Client: The target is a putative XRE family transcriptional regulator from Ancylobacter: MPIPGFLCQAARTLLNVSQAWLWHQAAVSKKTINDFENGFLEPSDEIIGRIRRALEAGGAQFVFGEDVLGVVVYRSNEEESLSSRSAKRRTR

The starting nanobody, numbered sequentially like the target, is: QVQLVESGGGLVQPGGRLRLSCAASGFTFSLYIMQWYRQSPGTERELVAAISPDGSLTDYGDSVKGRFTISRDNAKTTVYLEMNSLKPEDTATYYCSADRGSIEYWGRGTQVTVSS

This is the structural model for those sequences.
């Protein structure tokens, strides 16, 4: 399922990553990513697929329903990750 | 403290060449995507070139492709922009940028002026 450009932008925001990061992960030019996100260009399904896979590898999960279109951010091993963060003091 | 210091700008005639350098300090340079942007008065800043942390992947703006080459030397913590076949349209302030997803740093810029 190809994602729309605004969900790509939303996913990047939730992941707190730049378009440059996405270029590096997906091997899709930064201009293409920017134009896609801003609604100036609809890339091929192959290019959108590379973008989606990179965002998913970064922790995004896209949600497609009849009345729902969205993205959430999941962190693998959330319980394990939270334990590690609790042991690592923020004041460090 | 983080610093990105661009150098190598100047005045050059059309068809000329320049080599920009951006010396980086204060962060682990080899982990960052490095980029060159440029901006002319009254325009938005535009991507000129980008290079991946290990140098294996590059990207270029359409208007500079084939004329400009980005490279990096991780041992010297420096990114370069070789500019060939310069045109008046390349006149701008050129900025170095370091990007690691959620972290972004910018230099102060160096002026390039291409004029007959």
């Amino acid at each position: 399922m190809p994602i729309p450009g605004f969900l790509c932008q939303a996913a990047r925001t939730l992941l707190n990553v730049s378009q440059a990061w996405l270029w590096h992960q997906a091997a899709v030019s930064k201009k293409t990513i920017n134009d896609f996100e801003n609604g100036f260009l609809e890339p091929s399904d192959e290019i959108i697929g590379r973008i989606r896979r990179a965002l998913e590898a970064g922790g995004a999960q896209f949600v497609f329903g009849e009345d729902v279109l969205g993205v959430v951010v999941y962190r693998s091993n959330e319980e394990e990750s939270l334990s590690s963060r609790s042991a690592k003091r923020r004041t460090r | 403290q983080v610093q990105l210091v661009e150098s190598g700008g100047g005045l050059v005639q059309p068809g000329g060449r320049l080599r920009l350098s951006c010396a980086a300090s204060g962060f682990t340079f080899s982990l960052y995507i490095m980029q060159w942007y440029r901006q002319s008065p009254g325009t938005e800043r535009e991507l000129v070139a980008a290079i991946s942390p290990d140098g294996s992947l590059t990207d270029y703006g359409d208007s500079v492709k084939g004329r400009f080459t980005i490279s990096r030397d991780n041992a010297k913590t420096t990114v370069y922009l070789e500019m060939n076949s310069l045109k008046p349209e390349d006149t701008a302030t050129y900025y170095c940028s370091a990007d690691r997803g959620s972290i972004e740093y910018w230099g102060r810029g160096t002026q390039v002026t291409v004029s007959s």

Consultant: All structures and binding effects here are computed rather than measured, and may be mistaken.

Client: What does L57->P in the binder's CDR2 do?

Consultant: It is predicted to weaken binding. Leucine rests against the target's helical W23 and H24, whereas proline only grazes W23, probably lacking the reach to cover both rings.

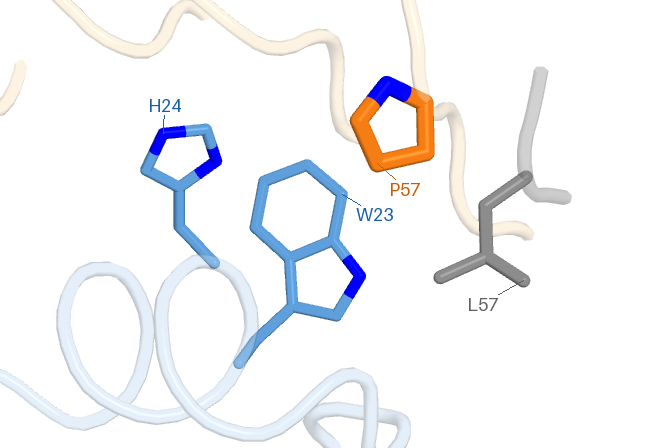
L57->P beside target W23 and H24, with the old side chain gray, the new orange and target residues blue. Each close-up shows one of several predicted models, with close polar atoms joined by dashes; the discussion ignores those that don't recur across predictions.

Client: And P53->I, also in CDR2?

Consultant: That scores far below the starting design. Proline sits against target H24, and isoleucine leaves no reliable binding pose. The compact ring may both fit the histidine and shape the loop.

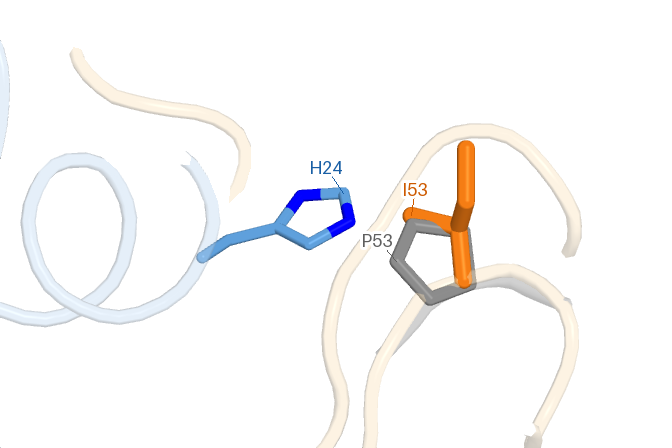
P53->I overlaid on the earlier pose, near target H24.

Client: What about L57->F + D59->W + D99->K?

Consultant: The modelled interface deteriorates sharply, with no dependable pose. Binder D59 touched target W23 and S29 and hydrogen-bonded to the K30 backbone, while CDR3's D99 bonded to target S18. Added bulk or reversed charge could interfere, but their effects are inseparable here.

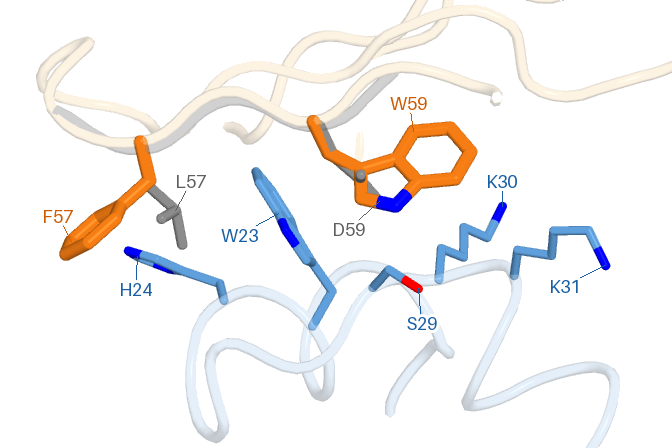
D59->W and L57->F on the earlier pose, near target W23, H24, S29 and K30.

Client: How does G101->I in CDR3 fare?

Consultant: The modelled interaction gets weaker. Glycine made a backbone-to-backbone hydrogen bond with target S18; isoleucine instead contacts target V17 and L82. That greasy contact apparently cannot repay the lost bond.

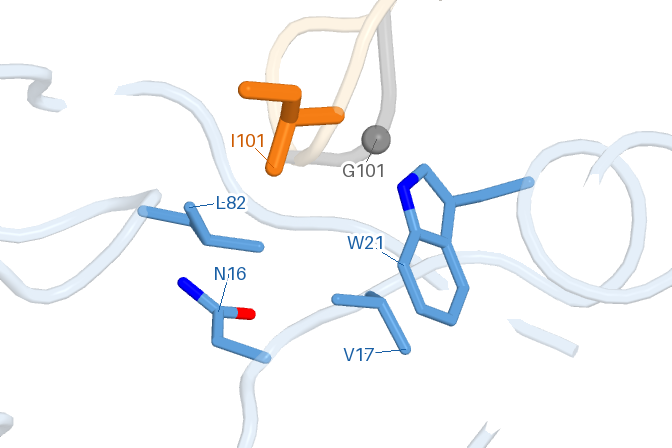
G101->I near target V17 and L82, with the old binder overlaid on the new pose.

Client: Next is Q35->D + T58->F + S102->Q.

Consultant: This is predicted to weaken binding greatly, and the pose becomes uncertain. CDR1's Q35 hydrogen-bonded to target K30, binder T58 skimmed target W23, and binder S102 touched target N16. Aspartate might complement lysine's charge yet fall short of it, though no substitution is isolated.

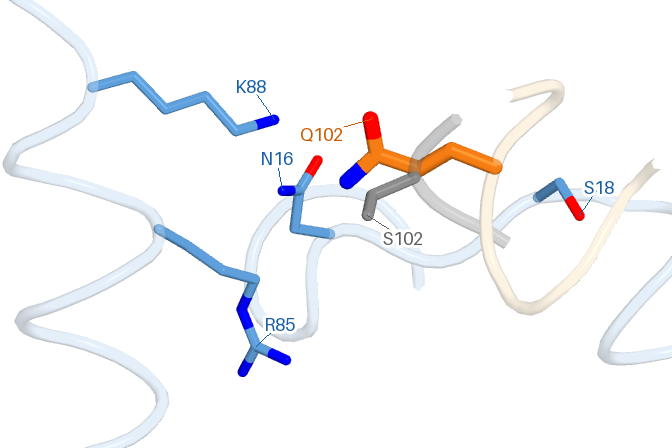
S102->Q near target N16 and S18.

Client: And S52->A + R100->S + S102->N?

Consultant: The modelled interface improves, making this the best design so far, with all three carried forward. Binder position 52 still touches target H24, 102 still touches target N16, and 100 has no lasting contact either way. These contacts don't explain the gain.

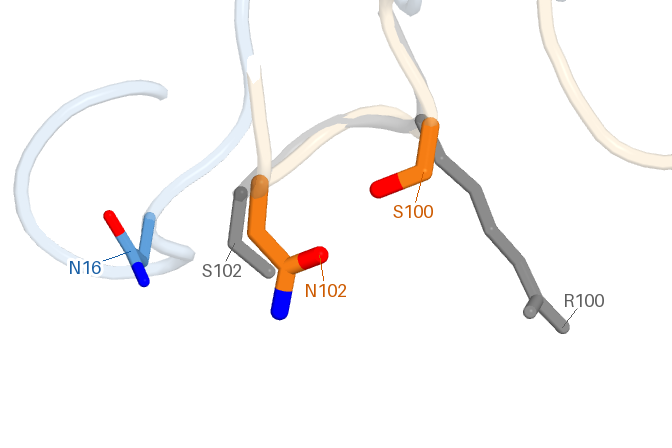
S102->N and R100->S, with target N16.

Client: What happens with Q35->N + L57->F + D59->H?

Consultant: It scores far below the best design so far and has no trustworthy pose. Beforehand, binder Q35 only brushed target A20 and K30, L57 lay against target W23 and A27, and D59 bonded to the target's K30 backbone. Losing that bond or crowding W23 might be responsible.

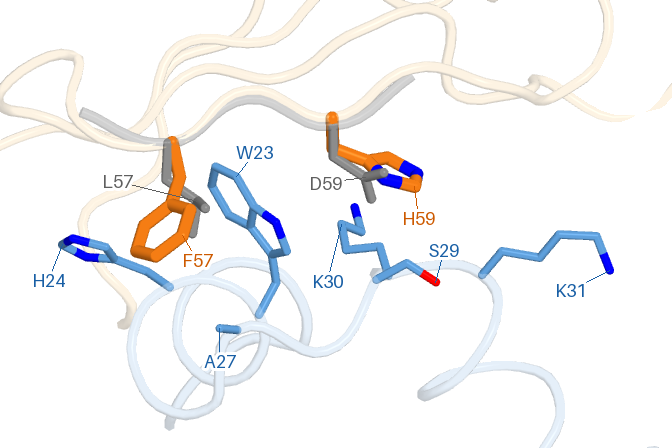
D59->H and L57->F on the earlier pose, near target W23, A27, S29 and K30.

Client: What about A50->F + P53->L + D99->P?

Consultant: The modelled interaction gets much weaker, with no settled pose. Binder A50 and P53 lay against target W23 and H24, respectively, where larger side chains may not fit. Proline also cannot reproduce aspartate's side-chain hydrogen bond to target S18.

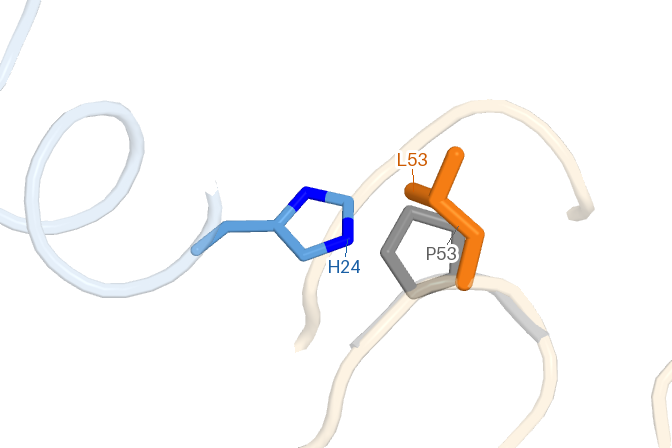
P53->L on the earlier pose, near target H24.

Client: And Y32->H + S56->T + N102->R?

Consultant: Predicted binding is essentially unchanged, so these are not kept. Binder positions 32 and 56 make no persistent target contact before or after. Arginine trades contact with target N16 for a hydrogen bond to the target's L15 backbone, without net benefit in this combination.

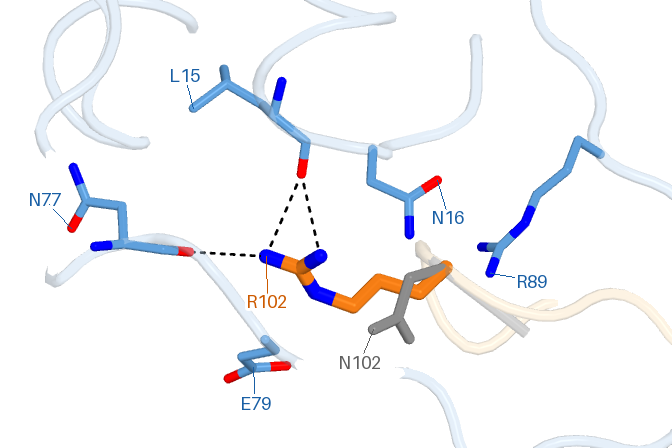
N102->R near target L15 and N16, with the old binder overlaid on the new pose.

Client: How does P53->V + L57->Y + D59->N do?

Consultant: The modelled interface deteriorates severely, leaving no credible pose. This alters the binder's contacts with target H24, W23, A27, S29 and K30 together. Asparagine could still accept a backbone hydrogen bond, but whether its lost charge matters is obscured by the other substitutions.

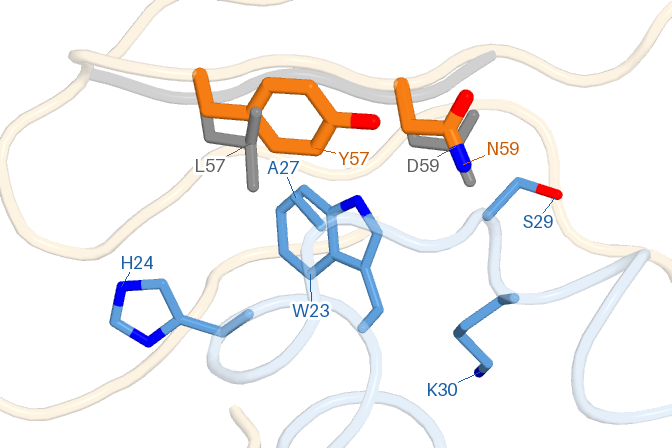
L57->Y and D59->N on the earlier pose, near target W23, A27, S29 and K30.

Client: What about A52->N alone?

Consultant: It is predicted to weaken binding substantially, and no clear pose emerges. Alanine sat against target H24. Since serine also fitted there, asparagine's size seems a likelier problem than polarity alone.

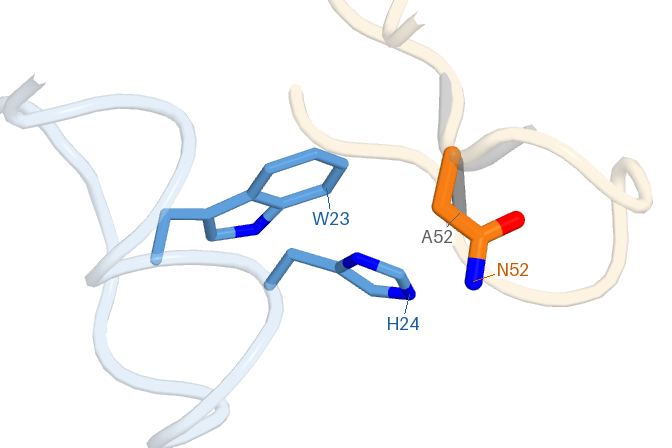
A52->N on the earlier pose, near target W23 and H24.

Client: And I33->V in CDR1?

Consultant: That scores far below the best design so far, without a reliable pose. Isoleucine nestles against A20, W23 and H24 on the target helix. Valine is just one carbon smaller, which suggests a demanding fit.

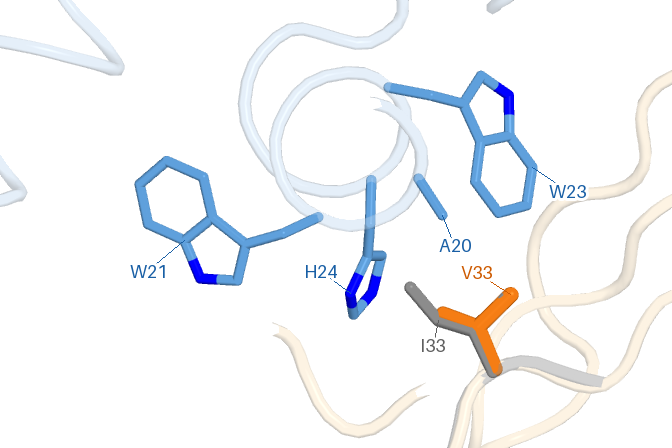
I33->V on the earlier pose, near target A20, W23 and H24.

Client: What does L31->T in CDR1 do?

Consultant: The modelled interaction gets stronger, and T31 joins the best design so far. Neither residue steadily touches the target, so contacts offer no explanation. An indirect effect on the loop is possible.

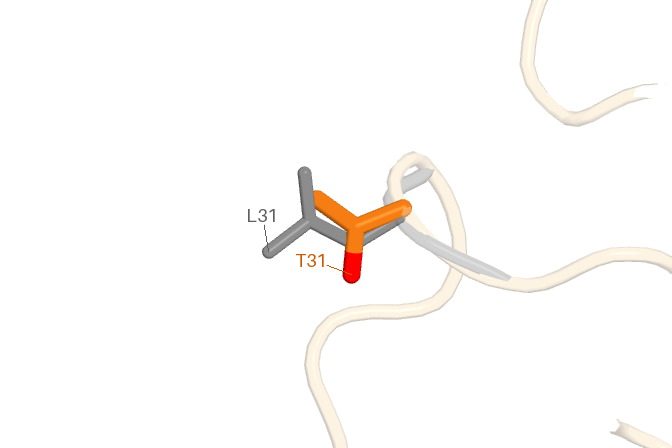
L31->T with the old binder overlaid on the new pose and no target residue close enough to draw.

Client: Next is I33->F + P53->T + G101->T.

Consultant: Predicted binding weakens dramatically, and the pose is unresolved. Binder I33 and P53 both met target H24, and G101 bonded to the target's S18 backbone. Each position has already proved sensitive alone, so any could contribute.

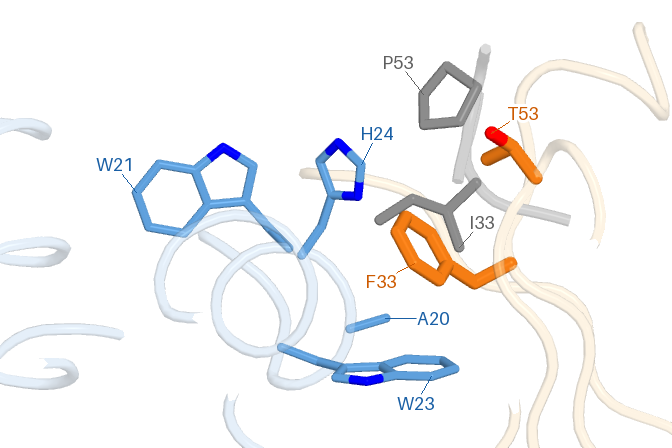
I33->F and P53->T near target A20, W23 and H24.

Client: And L57->M + T58->V + N102->S?

Consultant: This scores above the best design so far and replaces it. Leucine was touching target W23, while methionine spans W23, H24 and A27, plausibly because its flexible chain follows the helix surface. Binder position 58 still skims W23, and the restored S102 only brushes target N16. Methionine is a candidate cause, but is not tested alone.

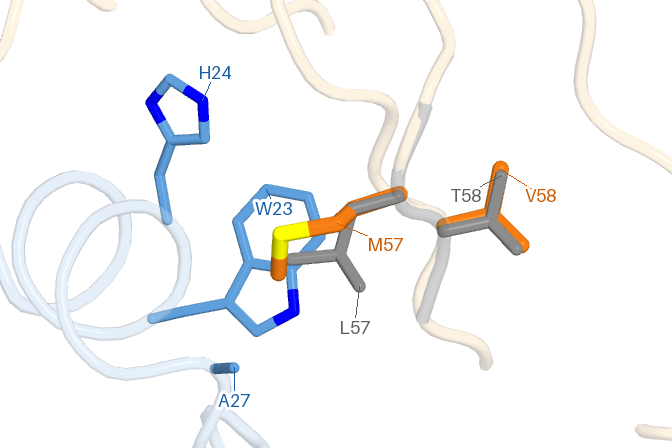
L57->M and T58->V near target W23, H24 and A27.

Client: What about I33->L + Q35->Y + D99->E?

Consultant: The modelled interface deteriorates greatly, with no convincing pose. These substitutions reshape the binder's contact with target A20, W23 and H24 and replace its hydrogen-bonding partners for target K30 and S18. Glutamate preserves the charge, though its extra length might misplace it.

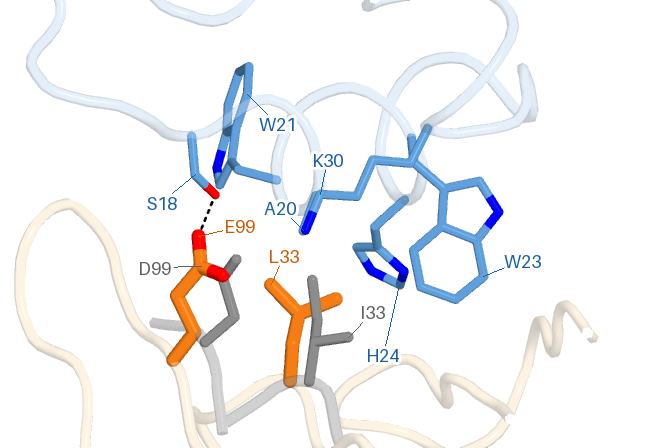
I33->L and D99->E near target S18, A20, W23 and H24.

Client: And I33->L by itself?

Consultant: It too is predicted to weaken binding greatly. Leucine still touches target A20, W23 and H24, so the contacts alone don't explain it. Together with valine's result, this suggests that both isoleucine's size and its branching matter.

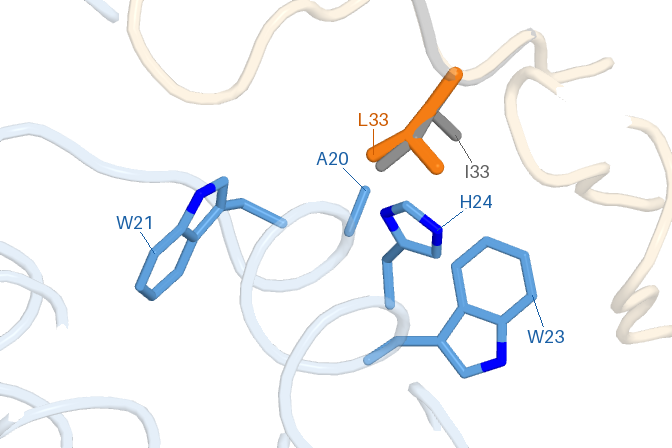
I33->L near target A20, W23 and H24, with the old binder overlaid on the new pose.

Client: Which design comes out best overall?

Consultant: The one carrying L31->T + S52->A + L57->M + T58->V + R100->S, with serine back at 102. It scores far above the start, although confidence in its modelled interface is moderate. Its sequence is: QVQLVESGGGLVQPGGRLRLSCAASGFTFSTYIMQWYRQSPGTERELVAAIAPDGSMVDYGDSVKGRFTISRDNAKTTVYLEMNSLKPEDTATYYCSADSGSIEYWGRGTQVTVSS

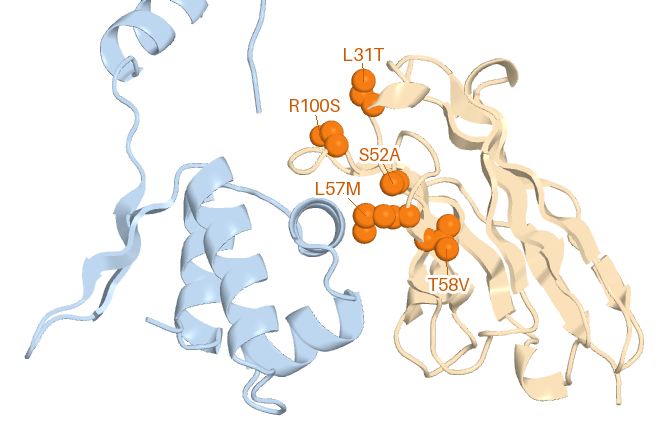
The final complex, with the target pale blue, the binder pale orange and side chains differing from the start as orange spheres.

Client: What does this target want from a binder?

Consultant: The predictions favor closely fitted nonpolar side chains against its helical A20, W23 and H24: binder I33, A50, P53 and a long, flexible residue such as M57, with a small residue at 52.

Around that patch, the favored design keeps its polar anchors. Binder Q35 and framework Y37 hydrogen-bond to target K30, and D59 bonds to that residue's backbone. Binder D99 and the G101 backbone hold target S18. Framework L47 and D62 touch target K30 and K31, respectively. Binder position 102 appears more tolerant.

The predictions argue against even conservative substitutions at binder position 33, asparagine at 52, isoleucine at 53 or 101, and proline at 57. Aromatics at 50 or 57 and replacements of Q35, D59 or D99 also look risky, though that evidence comes only from combined substitutions.